Side-chain swaps in a minibinder against a Treponema CheX-like protein

The starting design is an 88-residue minibinder that lays its second strand along a strand of the target, a chemotaxis phosphatase CheX-like domain-containing protein from an unclassified Treponema. All structures are computed, and whether a change raises or lowers binding is a prediction untested by experiment.

Target: METYVRSTFISAAKLVLDEIGFRGLSVDEIPAADASIEIVAAVGIVGDLKGHFVMIFGKGVPERFVDALSIHLGMDGDDGDAIRYRKAAIGEIANQISGRAAALLGERKTDCMITPPTVIAGTGVETSLPESDDRNAFSVHGDFGELGCIIALKSAKTA

Starting design: SDNQLLAKVKLDGKPFEFLFFLEREDIEKHIGETKTFEAGGYRITASLDENNVLTVDLSSVSGPKPTTLLERFALIRRIVSQFLALSR

Structure prediction before any mutation:
């Protein structure tokens, strides 16, 4: 994976979350800690790059993230199914970050489209995650704690 | 929301939920349907209710089981697409 791809997704994540109103964000260019995973969002990417952008929310992080998101956007939160609402909100954020990243990649003549996100929850999800290291992953820290991101992408010509 | 489908499935005896974002029209025309078909080496029985919840029962027919997140994701996406008769 070329180095500009991860930096583009880092920029997209920072831009989207800053536009929403998250403050004090910092990014570490390493995978998030190996913790119990509660929710994973995956966005498919096709075109010059093929694979997935994956966001990983550890135990307790979905609630804190979505609560903060609701406050920043002036929303009343869930409508009786808090868990389904959190999945939907997280899916939309993954979609916005991936869409921003695809636009930025297009400016560098890497043409990609995104697919609708899928949000996954269940016991033992962490054992199924794509391999990650300090070349294809980063973590974002904010008022919600920590969330992880994995760029599981390859050039379409090598796939 | 009516543009969301929640797939509930057991994989290796453990419950998983997959939330998909799809067109309202692609989901609503299948509400109340139960279908049986094969995908990814599994025999699938799936039922869609009025709350856009797809309950998926799997039985292994043959072949290797998906073990990674992306393999499981691809399997469930294929099941949903086949149930909704989406083009792929």
């Amino acid at each position: 994976m070329e180095t500009y791809v991860r930096s583009t997704f880092i920029s997209a994540a920072k831009l989207v979350l800053d536009e929403i109103g998250f403050r004090g964000l910092s990014v570490d260019e390493i995978p998030a800690a190996d913790a119990s995973i509660e929710i994973v969002a995956a966005v498919g990417i096709v075109g010059d790059l093929k694979g997935h952008f994956v966001m990983i929310f550890g135990k307790g992080v979905p609630e804190r993230f979505v609560d903060a998101l609701s406050i920043h956007l002036g929303m009343d939160g869930d409508d009786g199914d808090a868990i389904r609402y959190r999945k939907a909100a997280i899916g939309e954020i993954a979609n916005q970050i991936s869409g921003r990243a695809a636009a930025l990649l297009g400016e560098r003549k890497t043409d990609c489209m995104i697919t609708p996100p899928t949000v996954i929850a269940g016991t033992g999800v962490e054992t199924s995650l794509p391999e990650s290291d300090d070349r294809n992953a980063f973590s974002v820290h904010g008022d919600f704690g920590e969330l992880g991101c994995i760029i599981a992408l390859k050039s379409a010509k090598t796939a | 929301s009516d543009n969301q489908l929640l797939a509930k499935v057991k994989l290796d005896g453990k419950p998983f939920e997959f939330l998909f974002f799809l067109e309202r029209e692609d989901i609503e025309k299948h509400i109340g349907e139960t279908k049986t078909f094969e995908a990814g080496g599994y025999r699938i029985t799936a039922s869609l209710d009025e709350n856009n919840v797809l309950t998926v029962d799997l039985s292994s027919v043959s072949g290797p089981k998906p073990t990674t997140l992306l393999e499981r994701f691809a399997l469930i996406r294929r099941i949903v697409s086949q149930f909704l008769a989406l083009s792929r």

Binder E17 and L19 form backbone hydrogen bonds with target A121 and V119, and E17 makes a salt bridge to target K87. Binder F16, F18, F20 and F21 add nonpolar contacts along this seam. From the binder's second helix, L69, L70 and F73 cover a patch that includes target H52, T118, I120 and L129. Each trial modifies the template, meaning the best design so far.

Trial 1. Q4T with L69I is predicted to boost binding greatly. On the binder's first strand, Q4 only grazes target R84, whereas T4 hydrogen-bonds to it through both backbone and side chain. Binder I69 keeps leucine's contacts with target I120, S128 and L129, adds V40 and V125, and gains another hydrogen bond to S128. Either swap could be responsible, and both enter the template.

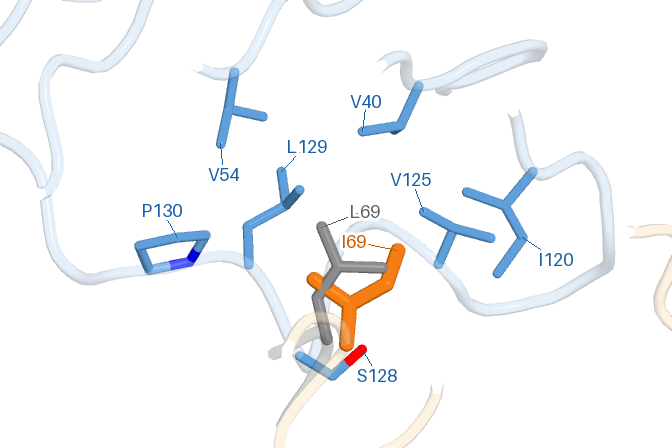
L69I near target V40, I120, V125, S128 and L129, with the old side chain gray, the new one orange and target residues blue. Each close-up shows one of several predicted models, with close polar atoms joined by dashes; some don't hold up in repeat predictions, and the text doesn't count them.

Trial 2. F16Y with L19Y is strongly disfavored by the calculation, which cannot place the binder reliably. In the template, binder F16 touches target I120, G122 and V125, while L19 lies against R84, K87 and A88. An added hydroxyl at 16 or a bulky ring at 19 may disturb the paired strands.

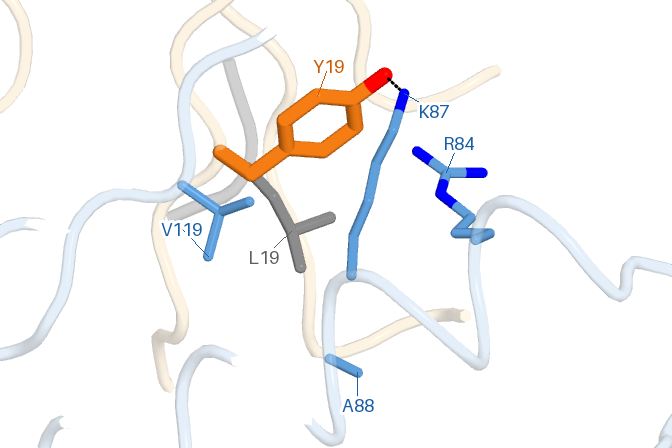
L19Y near target R84, K87, A88 and V119.

Trial 3. S1L, L6F and N51H together are expected to reduce affinity sharply. Binder S1 and L6 only brush target R84, and the backbone of loop residue N51 hydrogen-bonds to it. Three larger side chains might crowd this arginine, but the variant's position is too uncertain to tell.

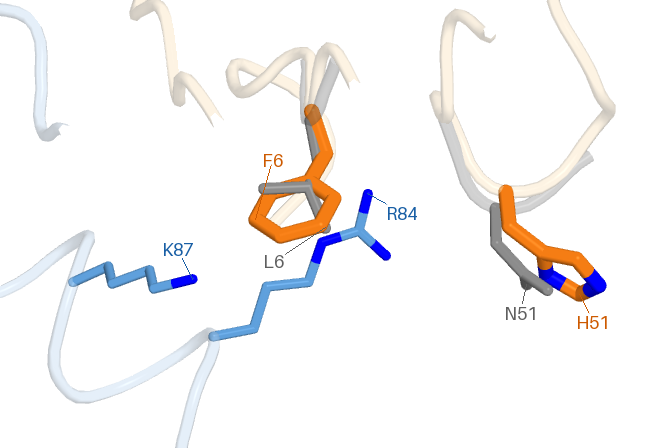
L6F and N51H near target R84 and K87.

Trial 4. The combination S1D, L5E and L70Q is predicted to impair binding severely and yields no dependable complex. The new acids replace binder residues at the fringe of target R84, where negative charge would seem suitable. Glutamine may be a poor substitute for L70, whose nonpolar side chain rests against target H52 and P130.

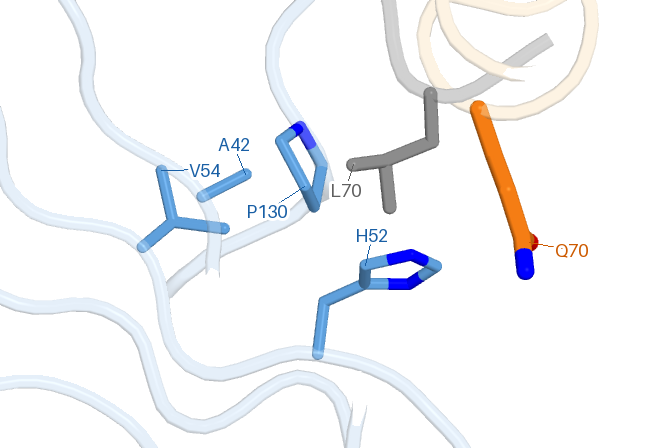
L70Q, overlaid on the earlier design's pose, near target A42, H52, V54 and P130.

Trial 5. A39V, S59E and I76M are jointly predicted to improve binding. These binder positions, in the third strand, fifth strand and second helix, have no lasting contact with the target before or after, so contacts do not explain the gain. All three join the template.

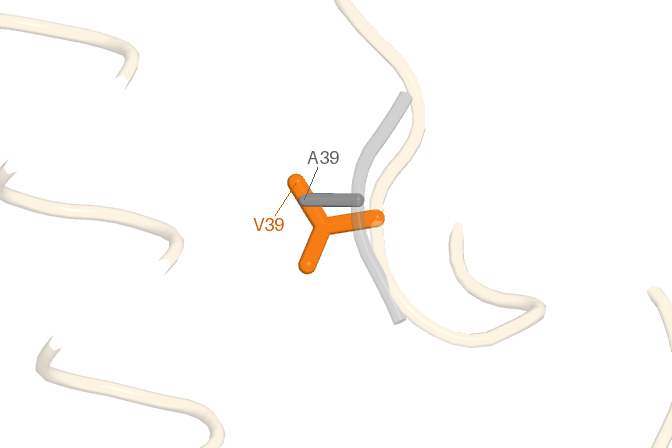
A39V, with no target residue near enough to draw.

Trial 6. F16Y, E17R and I69L are predicted to diminish binding greatly, leaving the binder's placement unresolved. E17R puts a positive charge where the template has a salt bridge to target K87, making repulsion a plausible cause. The accompanying swaps alter side chains that meet target I120 and may contribute.

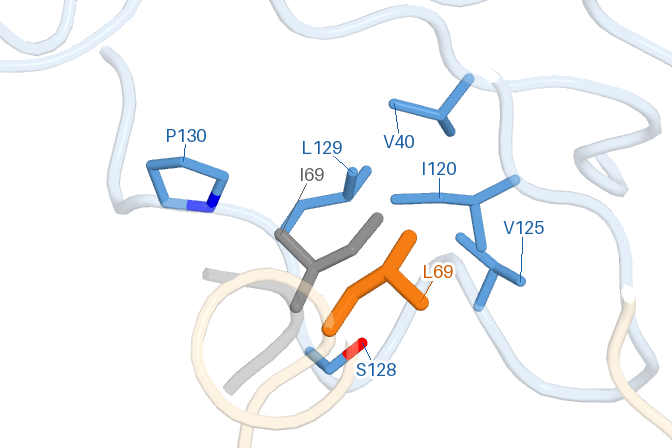
I69L, overlaid on the earlier design's pose, near target V40, I120, S128 and L129.

Trial 7. F16Q, I69V and F73Q are predicted to be very harmful, and no reliable arrangement emerges. All three original binder residues touch target I120. Making two polar and shortening the third probably weakens the nonpolar cover over it.

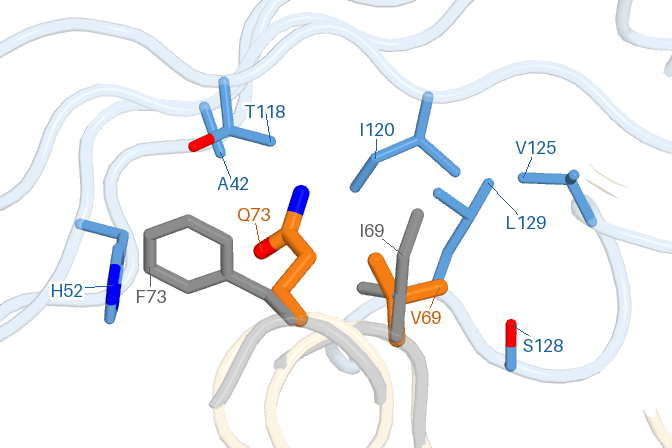
I69V and F73Q, overlaid on the earlier design's pose, near target H52, T118, I120 and L129.

Trial 8. F20H, T68H and I69W are heavily disfavored by the calculation, with the docking left uncertain. In the template, binder F20 contacts target T118 and T68 skims S128. Tryptophan may be too large for the space I69 fills among target V40, I120 and L129, although the histidines could also matter.

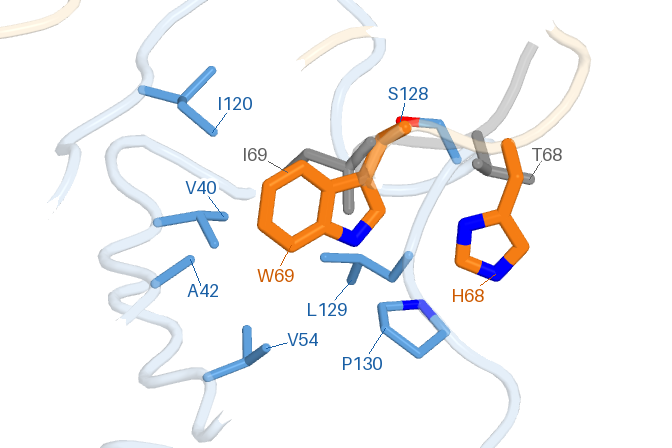
I69W and T68H, overlaid on the earlier design's pose, near target V40, I120, S128 and L129.

Trial 9. L11I with R77T is expected to reduce affinity substantially. Neither binder position holds a persistent target contact in template or variant, so the cause is unclear. R77 does hydrogen-bond to target T118 in the starting design, a reach that threonine probably lacks.

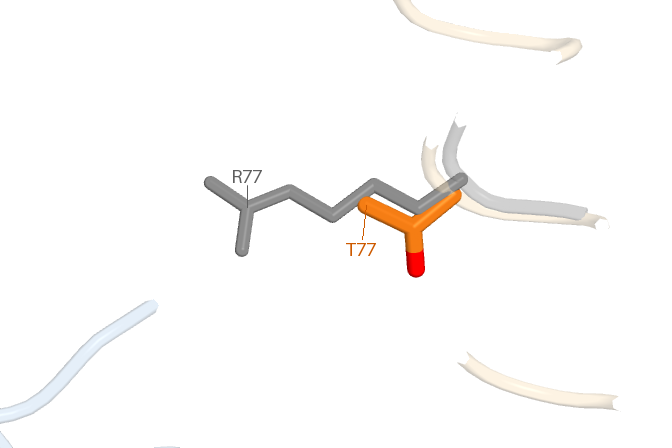
R77T, with no target residue within drawing range.

Trial 10. L6Y, L70I and F73G are predicted to impair binding greatly. Binder Y6 leans on target R84, while T4 loses both hydrogen bonds to that arginine and K8 brings a like charge near it, despite a new salt bridge from E17. Binder I70 retains target H52 but not P130. Glycine at 73 gives up target T118 and I120 and may also loosen the binder's helix.

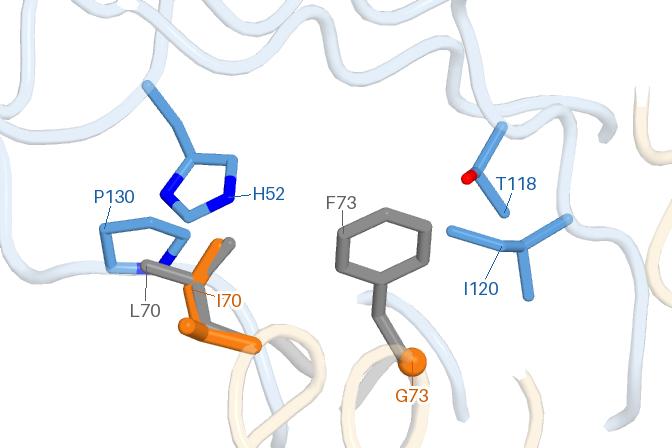
L70I and F73G near target H52, T118, I120 and P130.

Trial 11. F18M with I69Y is predicted to diminish binding markedly, and the complex is poorly defined. Both original binder residues contact target I120. As with tryptophan, a ring at 69 may not fit, though the flexible methionine cannot be ruled out.

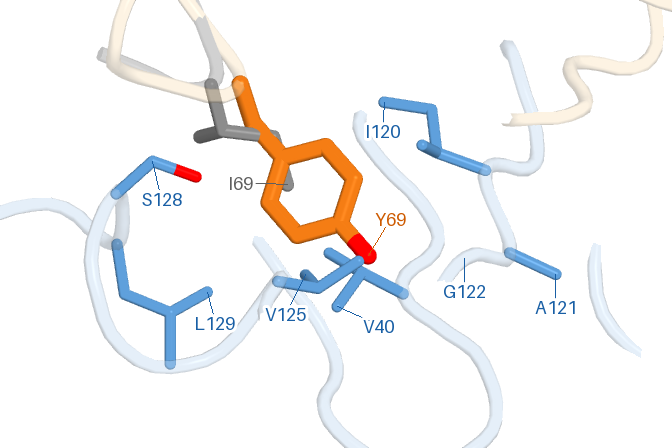
I69Y, overlaid on the earlier design's pose, near target V40, I120, V125, S128 and L129.

Trial 12. E38V with G40D is predicted to be harmless, with no clear benefit. These positions, in the binder's third strand and the following loop, do not engage the target in either form. The template is unchanged.

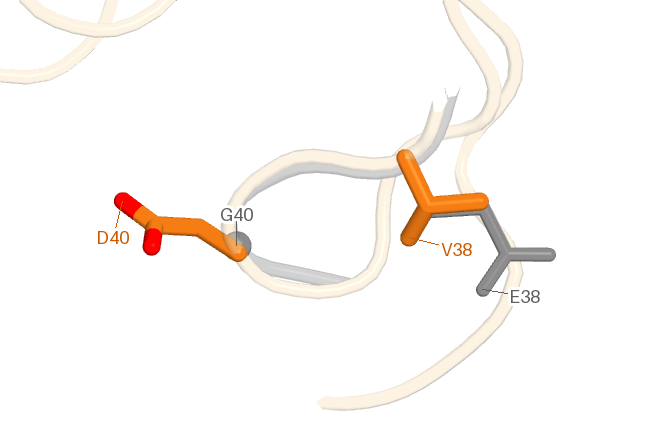
E38V and G40D, with no target residue nearby to draw.

Trial 13. T4Q with I69L, which reverses trial 1, is expected to reduce affinity greatly. Binder Q4 loses both hydrogen bonds to target R84, and L19 also slips off that arginine. Binder L69 retains all of isoleucine's contacts and adds target P130. This points toward position 4 as the larger influence, without isolating it.

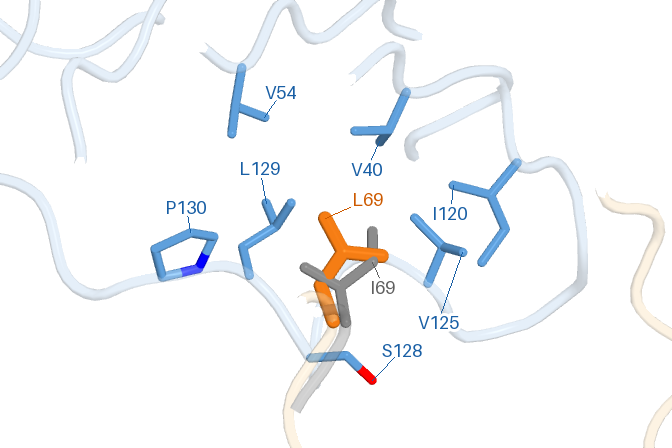
I69L near target V40, I120, S128, L129 and P130.

Trial 14. L6D, K14S and P15T are predicted to leave binding about the same. Binder D6 turns a glancing contact into a salt bridge with target K87 and touches R84, but it also approaches target D81, so attraction and repulsion may cancel. Binder positions 14 and 15 remain marginal, beside target A121 to T123. The swaps are not kept.

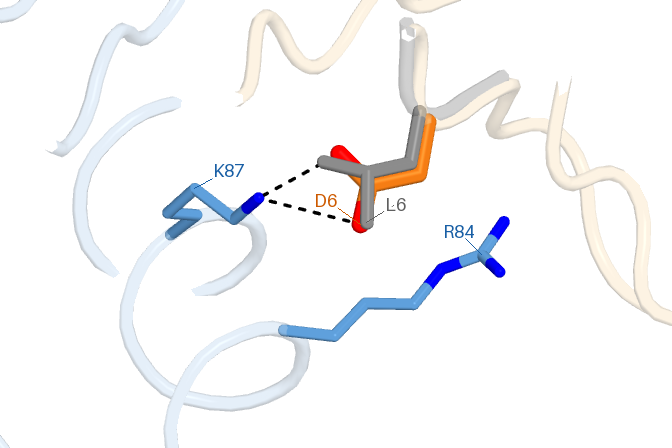
L6D near target R84 and K87.

Trial 15. N51D, V61S and F73A are strongly favored by the calculation. Binder D51 keeps the backbone hydrogen bond to target R84 and adds a complementary charge nearby, while loop position 61 stays out of contact. A73 largely withdraws from target T118 and I120, binder I69 loses target V40, and binder R77 gains a hydrogen bond to the backbone of target P116. Alanine may let the helix settle differently while supporting it better than glycine, but no swap is tested alone. All three pass into the template.

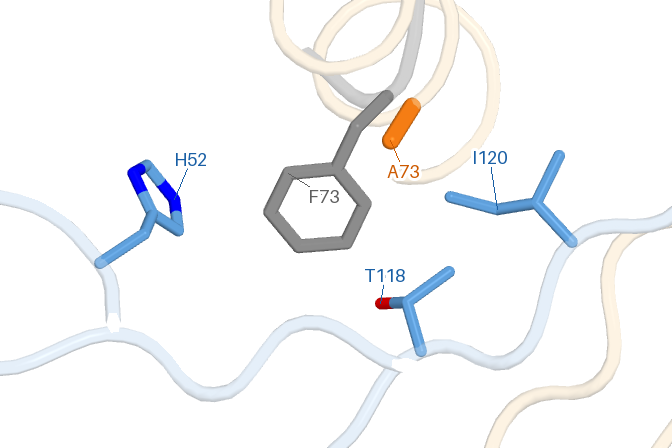
F73A near target H52, T118 and I120.

Trial 16. F16Y, L19I and F21V are predicted to be very harmful. Binder V21 loses the ring's contacts with target A88, G91, E92 and P117. Binder I19 keeps its strand pairing but leaves target R84 and A88, and Y16 leaves G122. Binder N52 also loses a backbone hydrogen bond to target R84. Uncovering the target helix probably accounts for much of the decline.

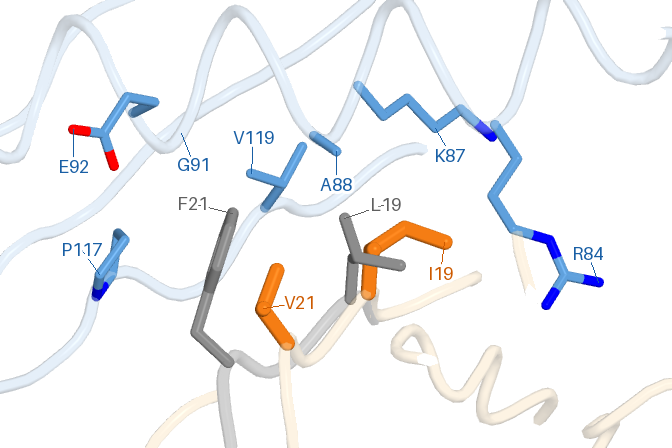
L19I and F21V near target R84, K87, A88, G91, E92 and P117.

Trial 17. F16L with F18L is predicted to be neutral. Binder L16 trades target G122 and V125 for I120, while L18 holds I120 and adds T118. Nonpolar side chains apparently suffice here without aromatic rings. The template keeps its phenylalanines.

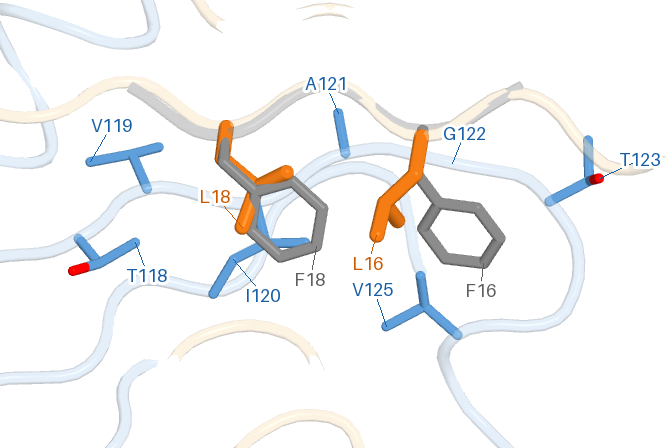
F16L and F18L near target T118, I120, G122 and V125.

Trial 18. T4E with P15V is predicted to impair binding. Binder E4 forms a salt bridge with target R84, but threonine's two hydrogen bonds disappear, as do the contacts of binder L19 and N52 with that arginine. V15, like proline, only skims target A121 to T123. The charge pair seems not to repay these losses, and the template stands.

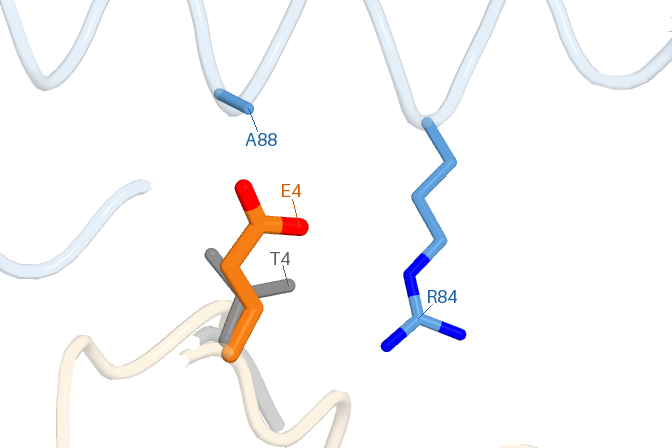
T4E near target R84 and A88.

The best design comes from trial 15 and carries Q4T, A39V, N51D, S59E, V61S, L69I, F73A and I76M. Its modelled interface is confident, and it is predicted to bind much better than the starting design.

Final design: SDNTLLAKVKLDGKPFEFLFFLEREDIEKHIGETKTFEVGGYRITASLDEDNVLTVDLESSSGPKPTTILERAALMRRIVSQFLALSR

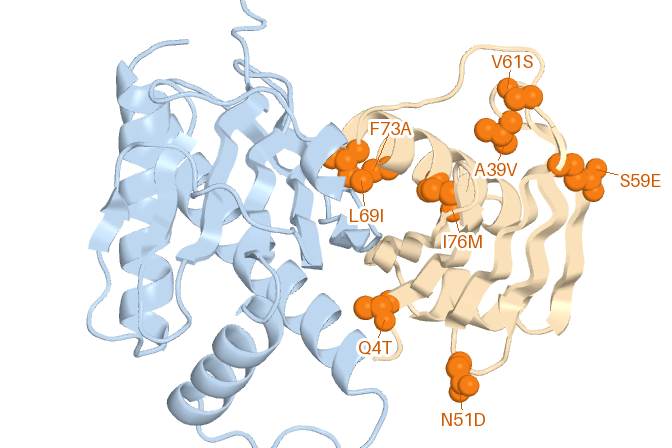
The final complex, with the target pale blue, the binder pale orange and side chains that differ from the start as orange spheres.

The predictions favor a binder that pairs with target V119 and A121 through the backbone of positions 19 and 17, with glutamate at 17 facing target K87. They favor nonpolar side chains at binder 16 and 18, either phenylalanine or leucine, and retain F20 against target T118 and L19 and F21 against the target helix around A88. Target R84 appears best served by several hydrogen bonds, from binder T4 and the backbone of D51 and N52. In the binder's helix, the preferred set is I69 by target I120 and L129, L70 by target H52 and P130, a small alanine at 73, and R77 reaching target P116 and T118.

The calculations disfavor designs with longer polar residues at binder 4, tyrosine or glutamine at 16, positive charge at 17, replacements for L19, F21 or L70, aromatic rings at 69, glycine or glutamine at 73, or threonine at 77. Every trial combines swaps, so these preferences for individual positions remain inferences.